# Nanobody mutations against an Azospirillum STAS domain-containing protein

The target was a STAS domain-containing protein from Azospirillum.

Target sequence: MVDRSNHTTIRFSGSVTFSQVEDAYDRLRDALFGQASVAVDCDQLAETDLGFVQTLIAARVSARRRDVAFSLKQPLAEPLLDVLRRGGFLNDPQHADFWTGGV

Starting nanobody (VHH), numbered sequentially along the chain: EVKLVESGGGLVQPGGSLRLSCAASGSISSLLGTGWYRQTPGKQRDLVADIFNPSLTDYGDSVKGRFTISRDNTKNTVYLQMNSLKPEDTAVYYCYGLKLNLREYWGQGTQVTVSS

Structure prediction before any mutation:
Amino acid sequence: MVDRSNHTTIRFSGSVTFSQVEDAYDRLRDALFGQASVAVDCDQLAETDLGFVQTLIAARVSARRRDVAFSLKQPLAEPLLDVLRRGGFLNDPQHADFWTGGV
Amino acid sequence: EVKLVESGGGLVQPGGSLRLSCAASGSISSLLGTGWYRQTPGKQRDLVADIFNPSLTDYGDSVKGRFTISRDNTKNTVYLQMNSLKPEDTAVYYCYGLKLNLREYWGQGTQVTVSS
């Protein structure tokens, strides 16, 4: 029996900025294969930027295409929240649930 | 908003190559990502390749190593270089684009037929 109901958590820590986003995306994209769900844990994230936010959106799109549940473990680390606030991402009611965990 | 127009499709023999182009009206730099899907009759659209800012690429398993996506922001164009074409690559190829708010834009499609 091939198990297609696996769940996994991908953790990011330290600095994930534009110079790390290709590796970050590769990790997320690869984790989507054969999974029912993937959660991203940024609890130990110390530094980030718009590049990582775009990476998370790209991974969310990829997960939708593959019918993989994709979520961000709450609460989000402050470095990520700062980028989201400054970029206005939390003000978009159509997509705020992704960033806030659906409340 | 953004309109996408594909070109470069056609009939080609197995082992041959084609280059698809997707011209965008408006600024392609306003898009989070752009890419290509393909569809055969009776099936859902499948990812062929996409490229997200800043240069994050993904490929469908059946085309990896044979197809290359690239983008030229100054020409507002996305390219798909398709090498080592197989009959299984026969499909309508759709260009798509995505904004940060997840609004999708789709081209009208271009037919690629790989047949001896």

All structures and binding effects described here came from computation, not measurement.

## p.Asn101Ser

With p.Asn101Ser, predicted binding stayed about level with the starting design, which remained the reference. Either side chain at this CDR3 position only grazed target Asp92 and His95, so there was probably little to lose.

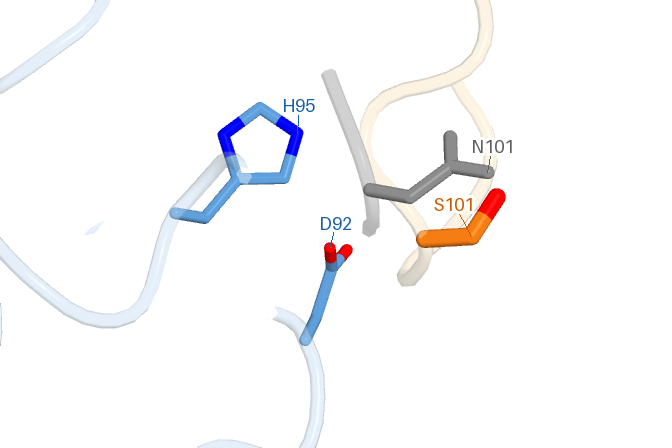
Binder p.Asn101Ser near target Asp92 and His95, with the old side chain gray, the new one orange and target residues blue. Throughout, dashed lines are the polar contacts of just the one model drawn; the text counts only contacts that most of the models share.

## p.Thr57Trp and p.Asn101Ala

The pair p.Thr57Trp and p.Asn101Ala was a predicted loser for binding. The backbone of Thr57 in CDR2 had hydrogen-bonded to target Arg29, while binder Asn101 was peripheral. The variant could not be placed reliably on the target, leaving the cause unclear.

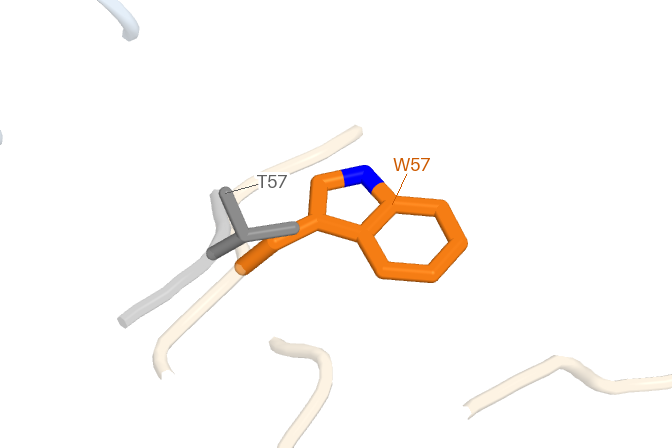
Binder p.Thr57Trp, with no target residue close enough to draw.

## p.Leu32Phe, p.Pro54Leu and p.Leu102Asn

In the modelled complex, combining p.Leu32Phe, p.Pro54Leu and p.Leu102Asn was a strongly affinity-enhancing change. In CDR1, Phe32 kept leucine's packing against target Gln54 and Ile57 and also reached Ala58, whose small side chain plausibly left room for a ring. In CDR2, Leu54 lost proline's contact with target Val21 and found no stable partner. In CDR3, Asn102 only brushed target His95, where leucine had packed.

Elsewhere, binder Phe52 reached target Tyr25, and binder Asn53 and Ser55 gained hydrogen bonds to target Gln54 and Glu22, respectively. Binder Leu56 left target Thr55, and binder Leu100 left target Phe89. The three mutations, whose shares were not separable here, all entered the new reference.

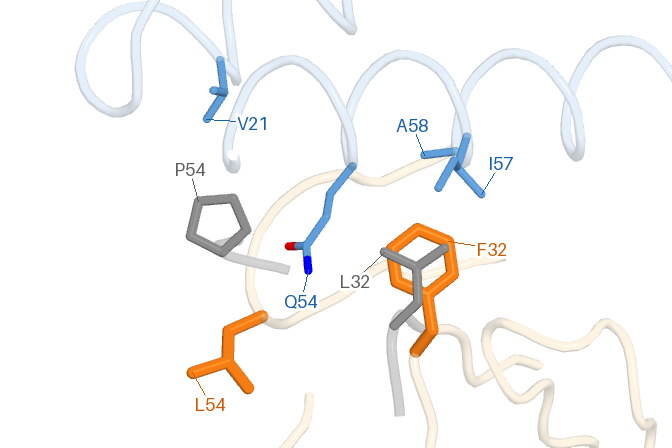
Binder p.Leu32Phe and p.Pro54Leu with target Val21, Gln54, Ile57 and Ala58.

## p.Thr57Ile

Engineered into the reference, p.Thr57Ile loosened predicted binding and was set aside. The hydrogen bond to target Arg29 survived, as it used the binder's backbone, and binder Leu56 regained target Thr55. These contacts did not explain the decline.

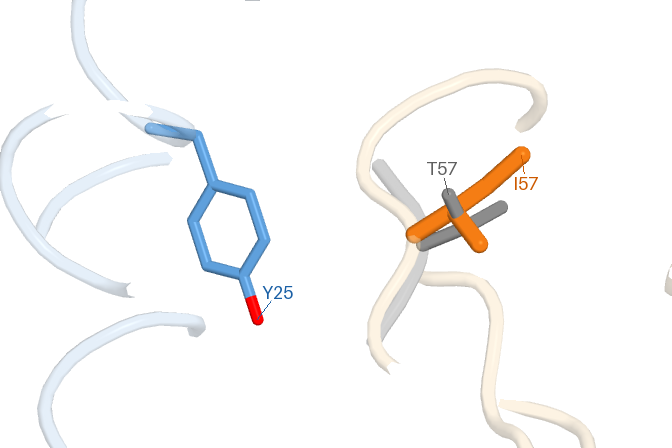
Binder p.Thr57Ile beside target Tyr25.

## p.Phe52Asn, p.Ser55Thr and p.Leu56Ala

Together, p.Phe52Asn, p.Ser55Thr and p.Leu56Ala yielded a binder expected to grip far less firmly than the reference. Binder Phe52 had covered target Tyr25, Ala58 and Val61, binder Leu56 had lain against target Val21, Glu22 and Tyr25, and binder Ser55 had bonded to that glutamate. No dependable complex emerged, but removing two large nonpolar side chains may have hollowed out the CDR2 contact.

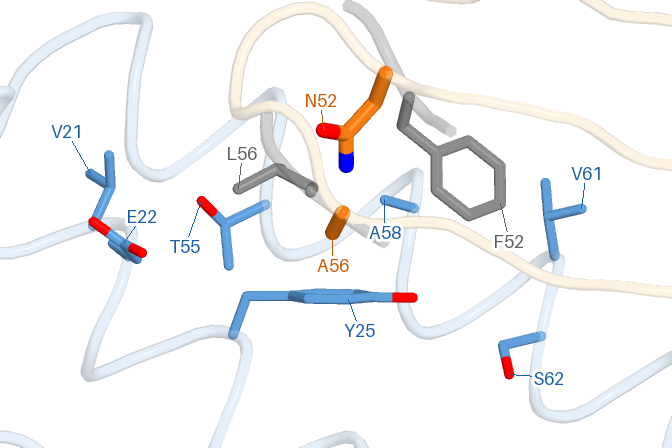
Binder p.Leu56Ala and p.Phe52Asn with target Val21, Glu22, Tyr25, Ala58 and Val61.

## p.Asp58Glu and p.Leu100Asn

Modelling suggested that, upon p.Asp58Glu and p.Leu100Asn, the binder lost much of its affinity. Asp58 in CDR2 had formed a salt bridge with target Arg66, and Leu100 in CDR3 had rested on target Ile57. The new binding geometry was uncertain. Either a longer acid or a polar amide beside a nonpolar surface could have been responsible.

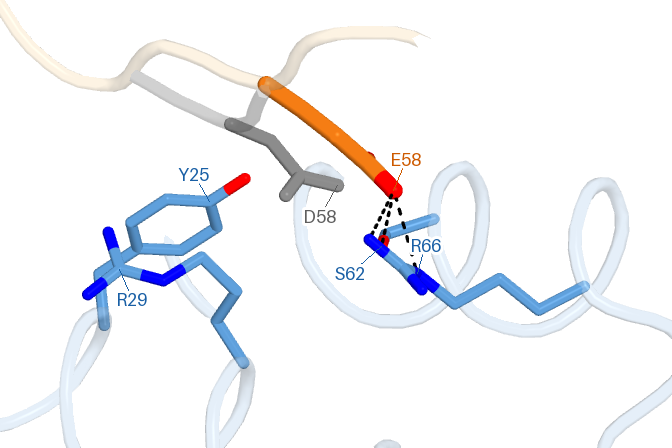
Binder p.Asp58Glu with target Tyr25, Arg29, Ser62 and Arg66.

## p.Phe32Tyr, p.Asp58Val and p.Asn101Thr

With p.Phe32Tyr, p.Asp58Val and p.Asn101Thr, predicted binding went down sharply, and no trustworthy arrangement was found. Valine removed the charge that had paired with target Arg66, tyrosine added a hydroxyl to the ring beside target Ile57 and Ala58, and threonine replaced a marginal contact. The first two seemed likelier causes, though neither was isolated.

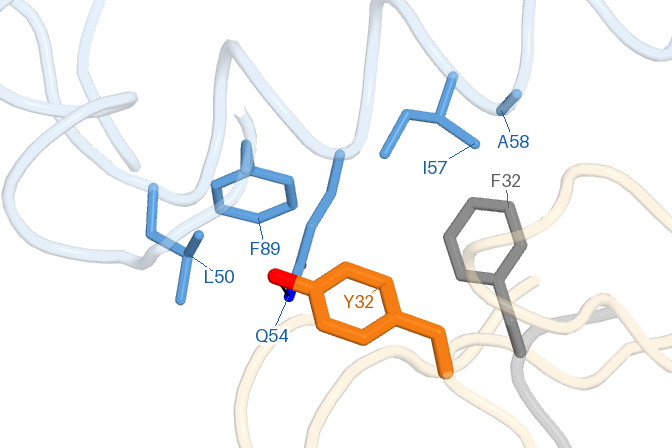
Binder p.Phe32Tyr with target Leu50, Gln54, Ile57, Ala58 and Phe89.

## p.Asn101Ser in the Phe32 background

Engineered into the current reference, p.Asn101Ser roughly preserved predicted binding and was not retained. Both side chains merely skimmed target Gln94. Binder Leu56 lost its contact with target Val21 at no evident cost.

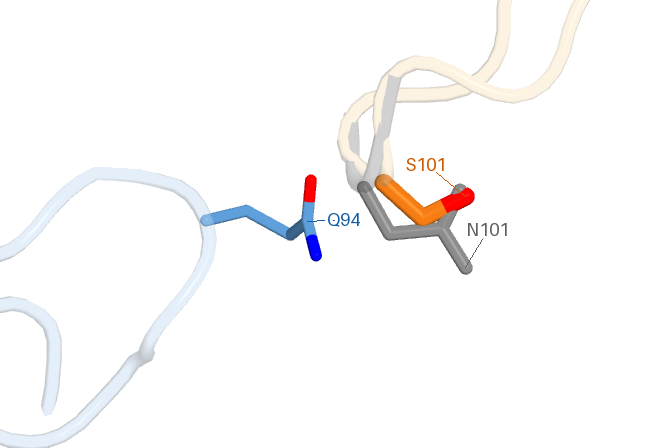
Binder p.Asn101Ser beside target Gln94.

## p.Tyr59Phe

The p.Tyr59Phe mutation yielded a binder expected to grip about as firmly as the reference, which stayed in place. Either ring at this CDR2 position left the residue in only faint contact with target Arg66, suggesting that the hydroxyl contributed little.

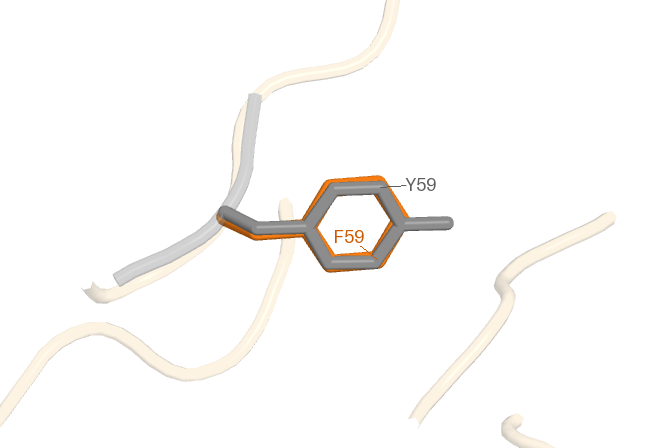
Binder p.Tyr59Phe, with no target residue within drawing range.

## p.Phe52Val and p.Thr57Leu

Modelling suggested that, upon p.Phe52Val and p.Thr57Leu, the binder lost a great deal of affinity. It had no convincing placement on the target. Valine was probably too small to span target Tyr25, Ala58 and Val61 as the ring had, although the mutation at binder position 57 may also have contributed.

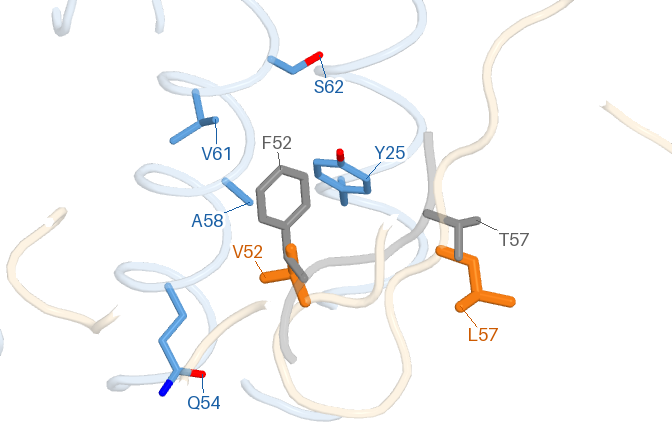
Binder p.Phe52Val and p.Thr57Leu with target Tyr25, Gln54, Ala58, Val61 and Ser62.

## p.Phe32Leu, p.Ser55His and p.Leu56Met

With p.Phe32Leu, p.Ser55His and p.Leu56Met, computed binding fell steeply. Binder Leu32 no longer reached target Ala58, and binder His55 touched target Glu22 without serine's hydrogen bond. Binder Met56 kept target Tyr25 but traded Val21 and Glu22 for Thr55.

Binder Phe52 also lost target Tyr25, while target Arg65 lay against binder Leu47 instead of Tyr37 and Tyr96, suggesting a wider shift in the interface.

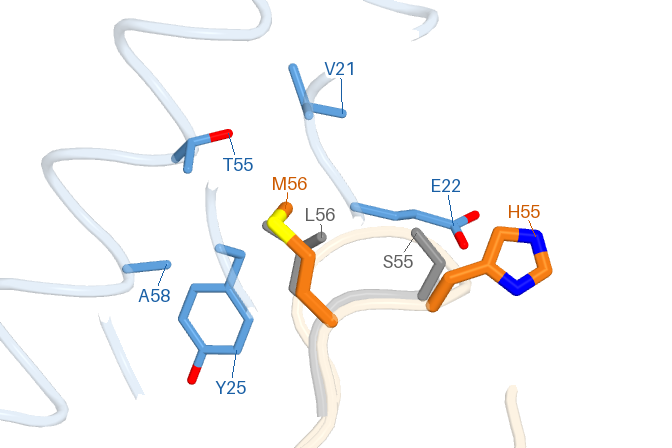
Binder p.Leu56Met and p.Ser55His with target Val21, Glu22, Tyr25, Thr55 and Ala58.

## p.Asn53Thr

The p.Asn53Thr variant was a predicted winner for binding and became the reference. Threonine gave up asparagine's hydrogen bond to target Gln54, and binder Ser55 and Leu56 let go of target Glu22. In exchange, binder Leu54 settled against target Phe18, Val21 and Gly51. The β-branched threonine may have reshaped CDR2 so that burying this leucine outweighed the lost polar contacts.

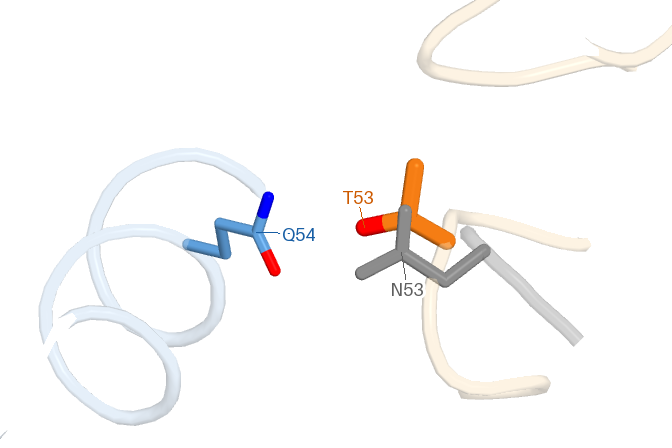
Binder p.Asn53Thr beside target Gln54.

## p.Phe32Tyr and p.Leu56Val

For the modelled complex, p.Phe32Tyr with p.Leu56Val was a strongly affinity-reducing change that left the binder's position unresolved. A hydroxyl may have been costly to bury near target Ile57 and Ala58, or the shorter valine may have fallen short of target Tyr25.

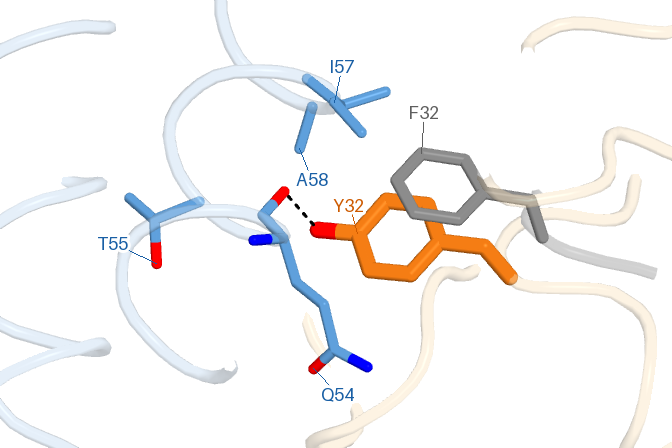
Binder p.Phe32Tyr with target Gln54, Thr55, Ile57 and Ala58.

## p.Phe32Leu

Engineered alone into the reference, p.Phe32Leu greatly loosened predicted binding. Leucine retained target Ile57 but lost Gln54 and Ala58. This reversion isolated the value of binder Phe32, whose broad ring apparently covered the target helix better than a smaller hydrophobic group.

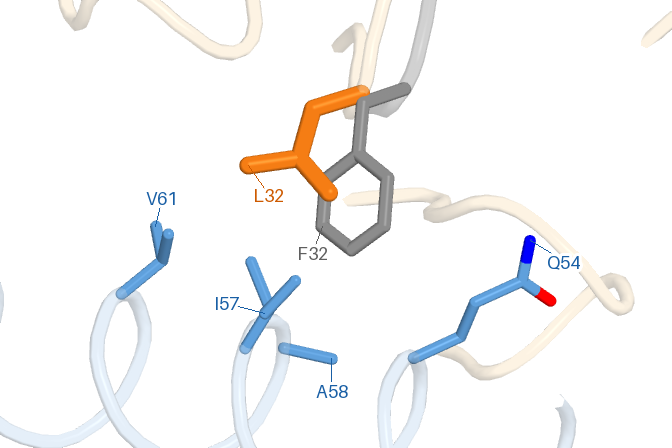
Binder p.Phe32Leu with target Gln54, Ile57, Ala58 and Val61.

## p.Thr57Ile and p.Tyr96Gln

Pairing p.Thr57Ile with p.Tyr96Gln yielded a binder expected to grip more firmly than the reference, and both were carried forward. Binder Ile57 kept the backbone bond to target Arg29. In CDR3, Gln96 scarcely reached target Arg65, which tyrosine had both packed against and hydrogen-bonded.

The contacts did not account for the gain. Although p.Thr57Ile alone had been unfavorable, that was in an earlier reference, so neither mutation could take sole credit.

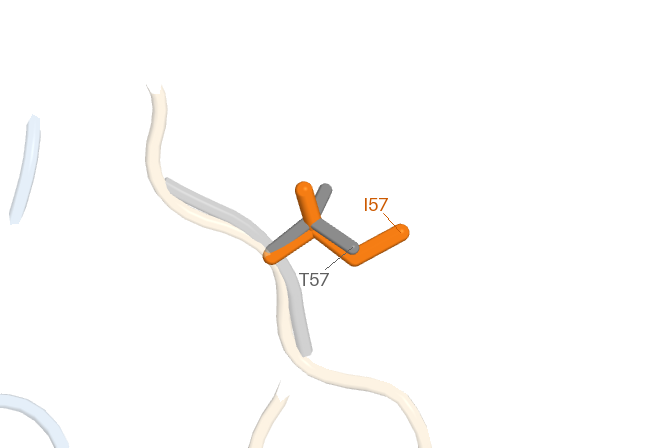
Binder p.Thr57Ile, with no target residue near enough to show.

## p.Leu100Met

Modelling suggested that, upon p.Leu100Met, the binder retained about the same affinity, and the reference kept leucine. Methionine still lay against target Ile57 and His95, though the backbone hydrogen bond to the histidine disappeared. Nonpolar packing by a side chain of similar size seemed sufficient.

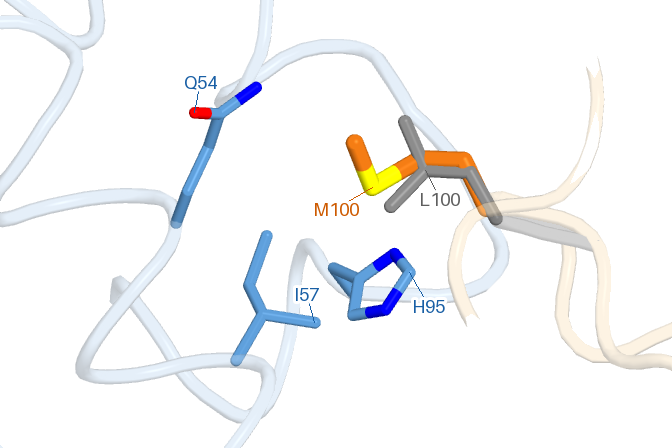
Binder p.Leu100Met with target Gln54, Ile57 and His95.

## p.Leu54Trp

With p.Leu54Trp, predicted binding dropped far below the reference. Tryptophan kept target Phe18 but lost Val21 and Gly51, while binder Ser55 and Leu56 returned to target Glu22. The indole was probably too bulky for leucine's niche, and the restored contacts did not compensate.

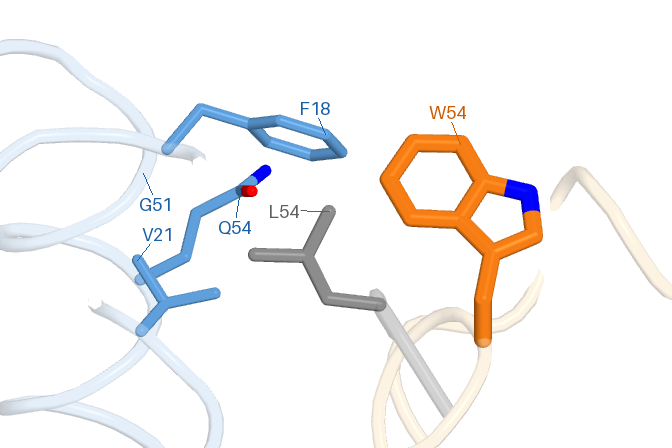
Binder p.Leu54Trp with target Phe18, Val21, Gly51 and Gln54.

## p.Asp58Glu and p.Leu100Tyr

The pair p.Asp58Glu and p.Leu100Tyr was a predicted loser by a wide margin. Binder Glu58 kept aspartate's contacts with target Arg29, Ser62 and Arg66, and binder Tyr100 added packing against target Phe89 and a hydrogen bond to target Asp92.

However, target Arg65 lost its packing with binder Tyr37 and its salt bridge with binder Glu104, and binder Tyr59 lost its backbone bond to target Arg66. One or both larger side chains may have pushed these neighbors away.

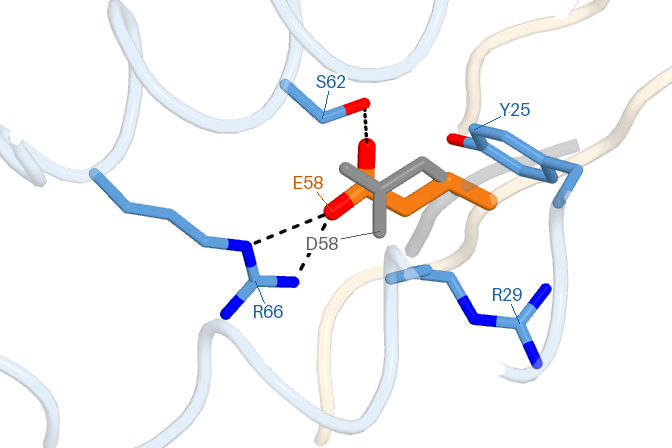
Binder p.Asp58Glu among target Tyr25, Arg29, Ser62 and Arg66.

## The final design and what the predictions favored

The best design carried p.Leu32Phe, p.Asn53Thr, p.Pro54Leu, p.Thr57Ile, p.Tyr96Gln and p.Leu102Asn. It was predicted to bind far better than the starting nanobody, with a confidently modelled interface.

Final sequence: EVKLVESGGGLVQPGGSLRLSCAASGSISSLFGTGWYRQTPGKQRDLVADIFTLSLIDYGDSVKGRFTISRDNTKNTVYLQMNSLKPEDTAVYYCQGLKLNNREYWGQGTQVTVSS

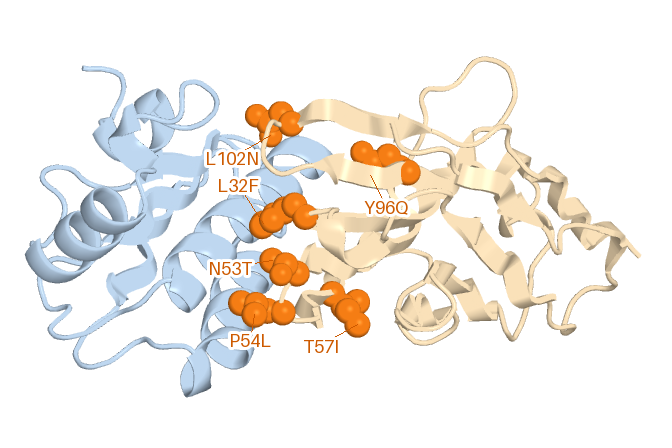
The whole final complex, with the target pale blue, the binder pale orange and side chains that differ from the start as orange spheres.

The predictions favored closely fitted hydrophobic side chains against the target's helices. The clearest cases were binder Phe32 on target Ile57 and Ala58, and binder Leu54, helped by neighboring Thr53, on target Phe18, Val21 and Gly51. Combined mutations gave less direct support for keeping binder Phe52 and Leu56 around target Tyr25. At binder position 100, leucine or methionine suited target Ile57 and His95.

Acidic residues complemented the target's arginines: binder Asp50 and Glu104 paired with target Arg65, which binder Tyr37 also held, and binder Asp58 paired with target Arg66. None of these was mutated alone. Binder positions 59 and 101 tolerated conservative changes.

The predictions disfavored shrinking binder Phe32 to leucine or enlarging Leu54 to tryptophan. Combinations with tyrosine at binder position 32, smaller residues at 52 or 56, or a replacement for Asp58 also fared poorly. New hydrogen bonds did not improve predicted binding in variants that gave up the Leu54 packing or the contacts around the target's arginines.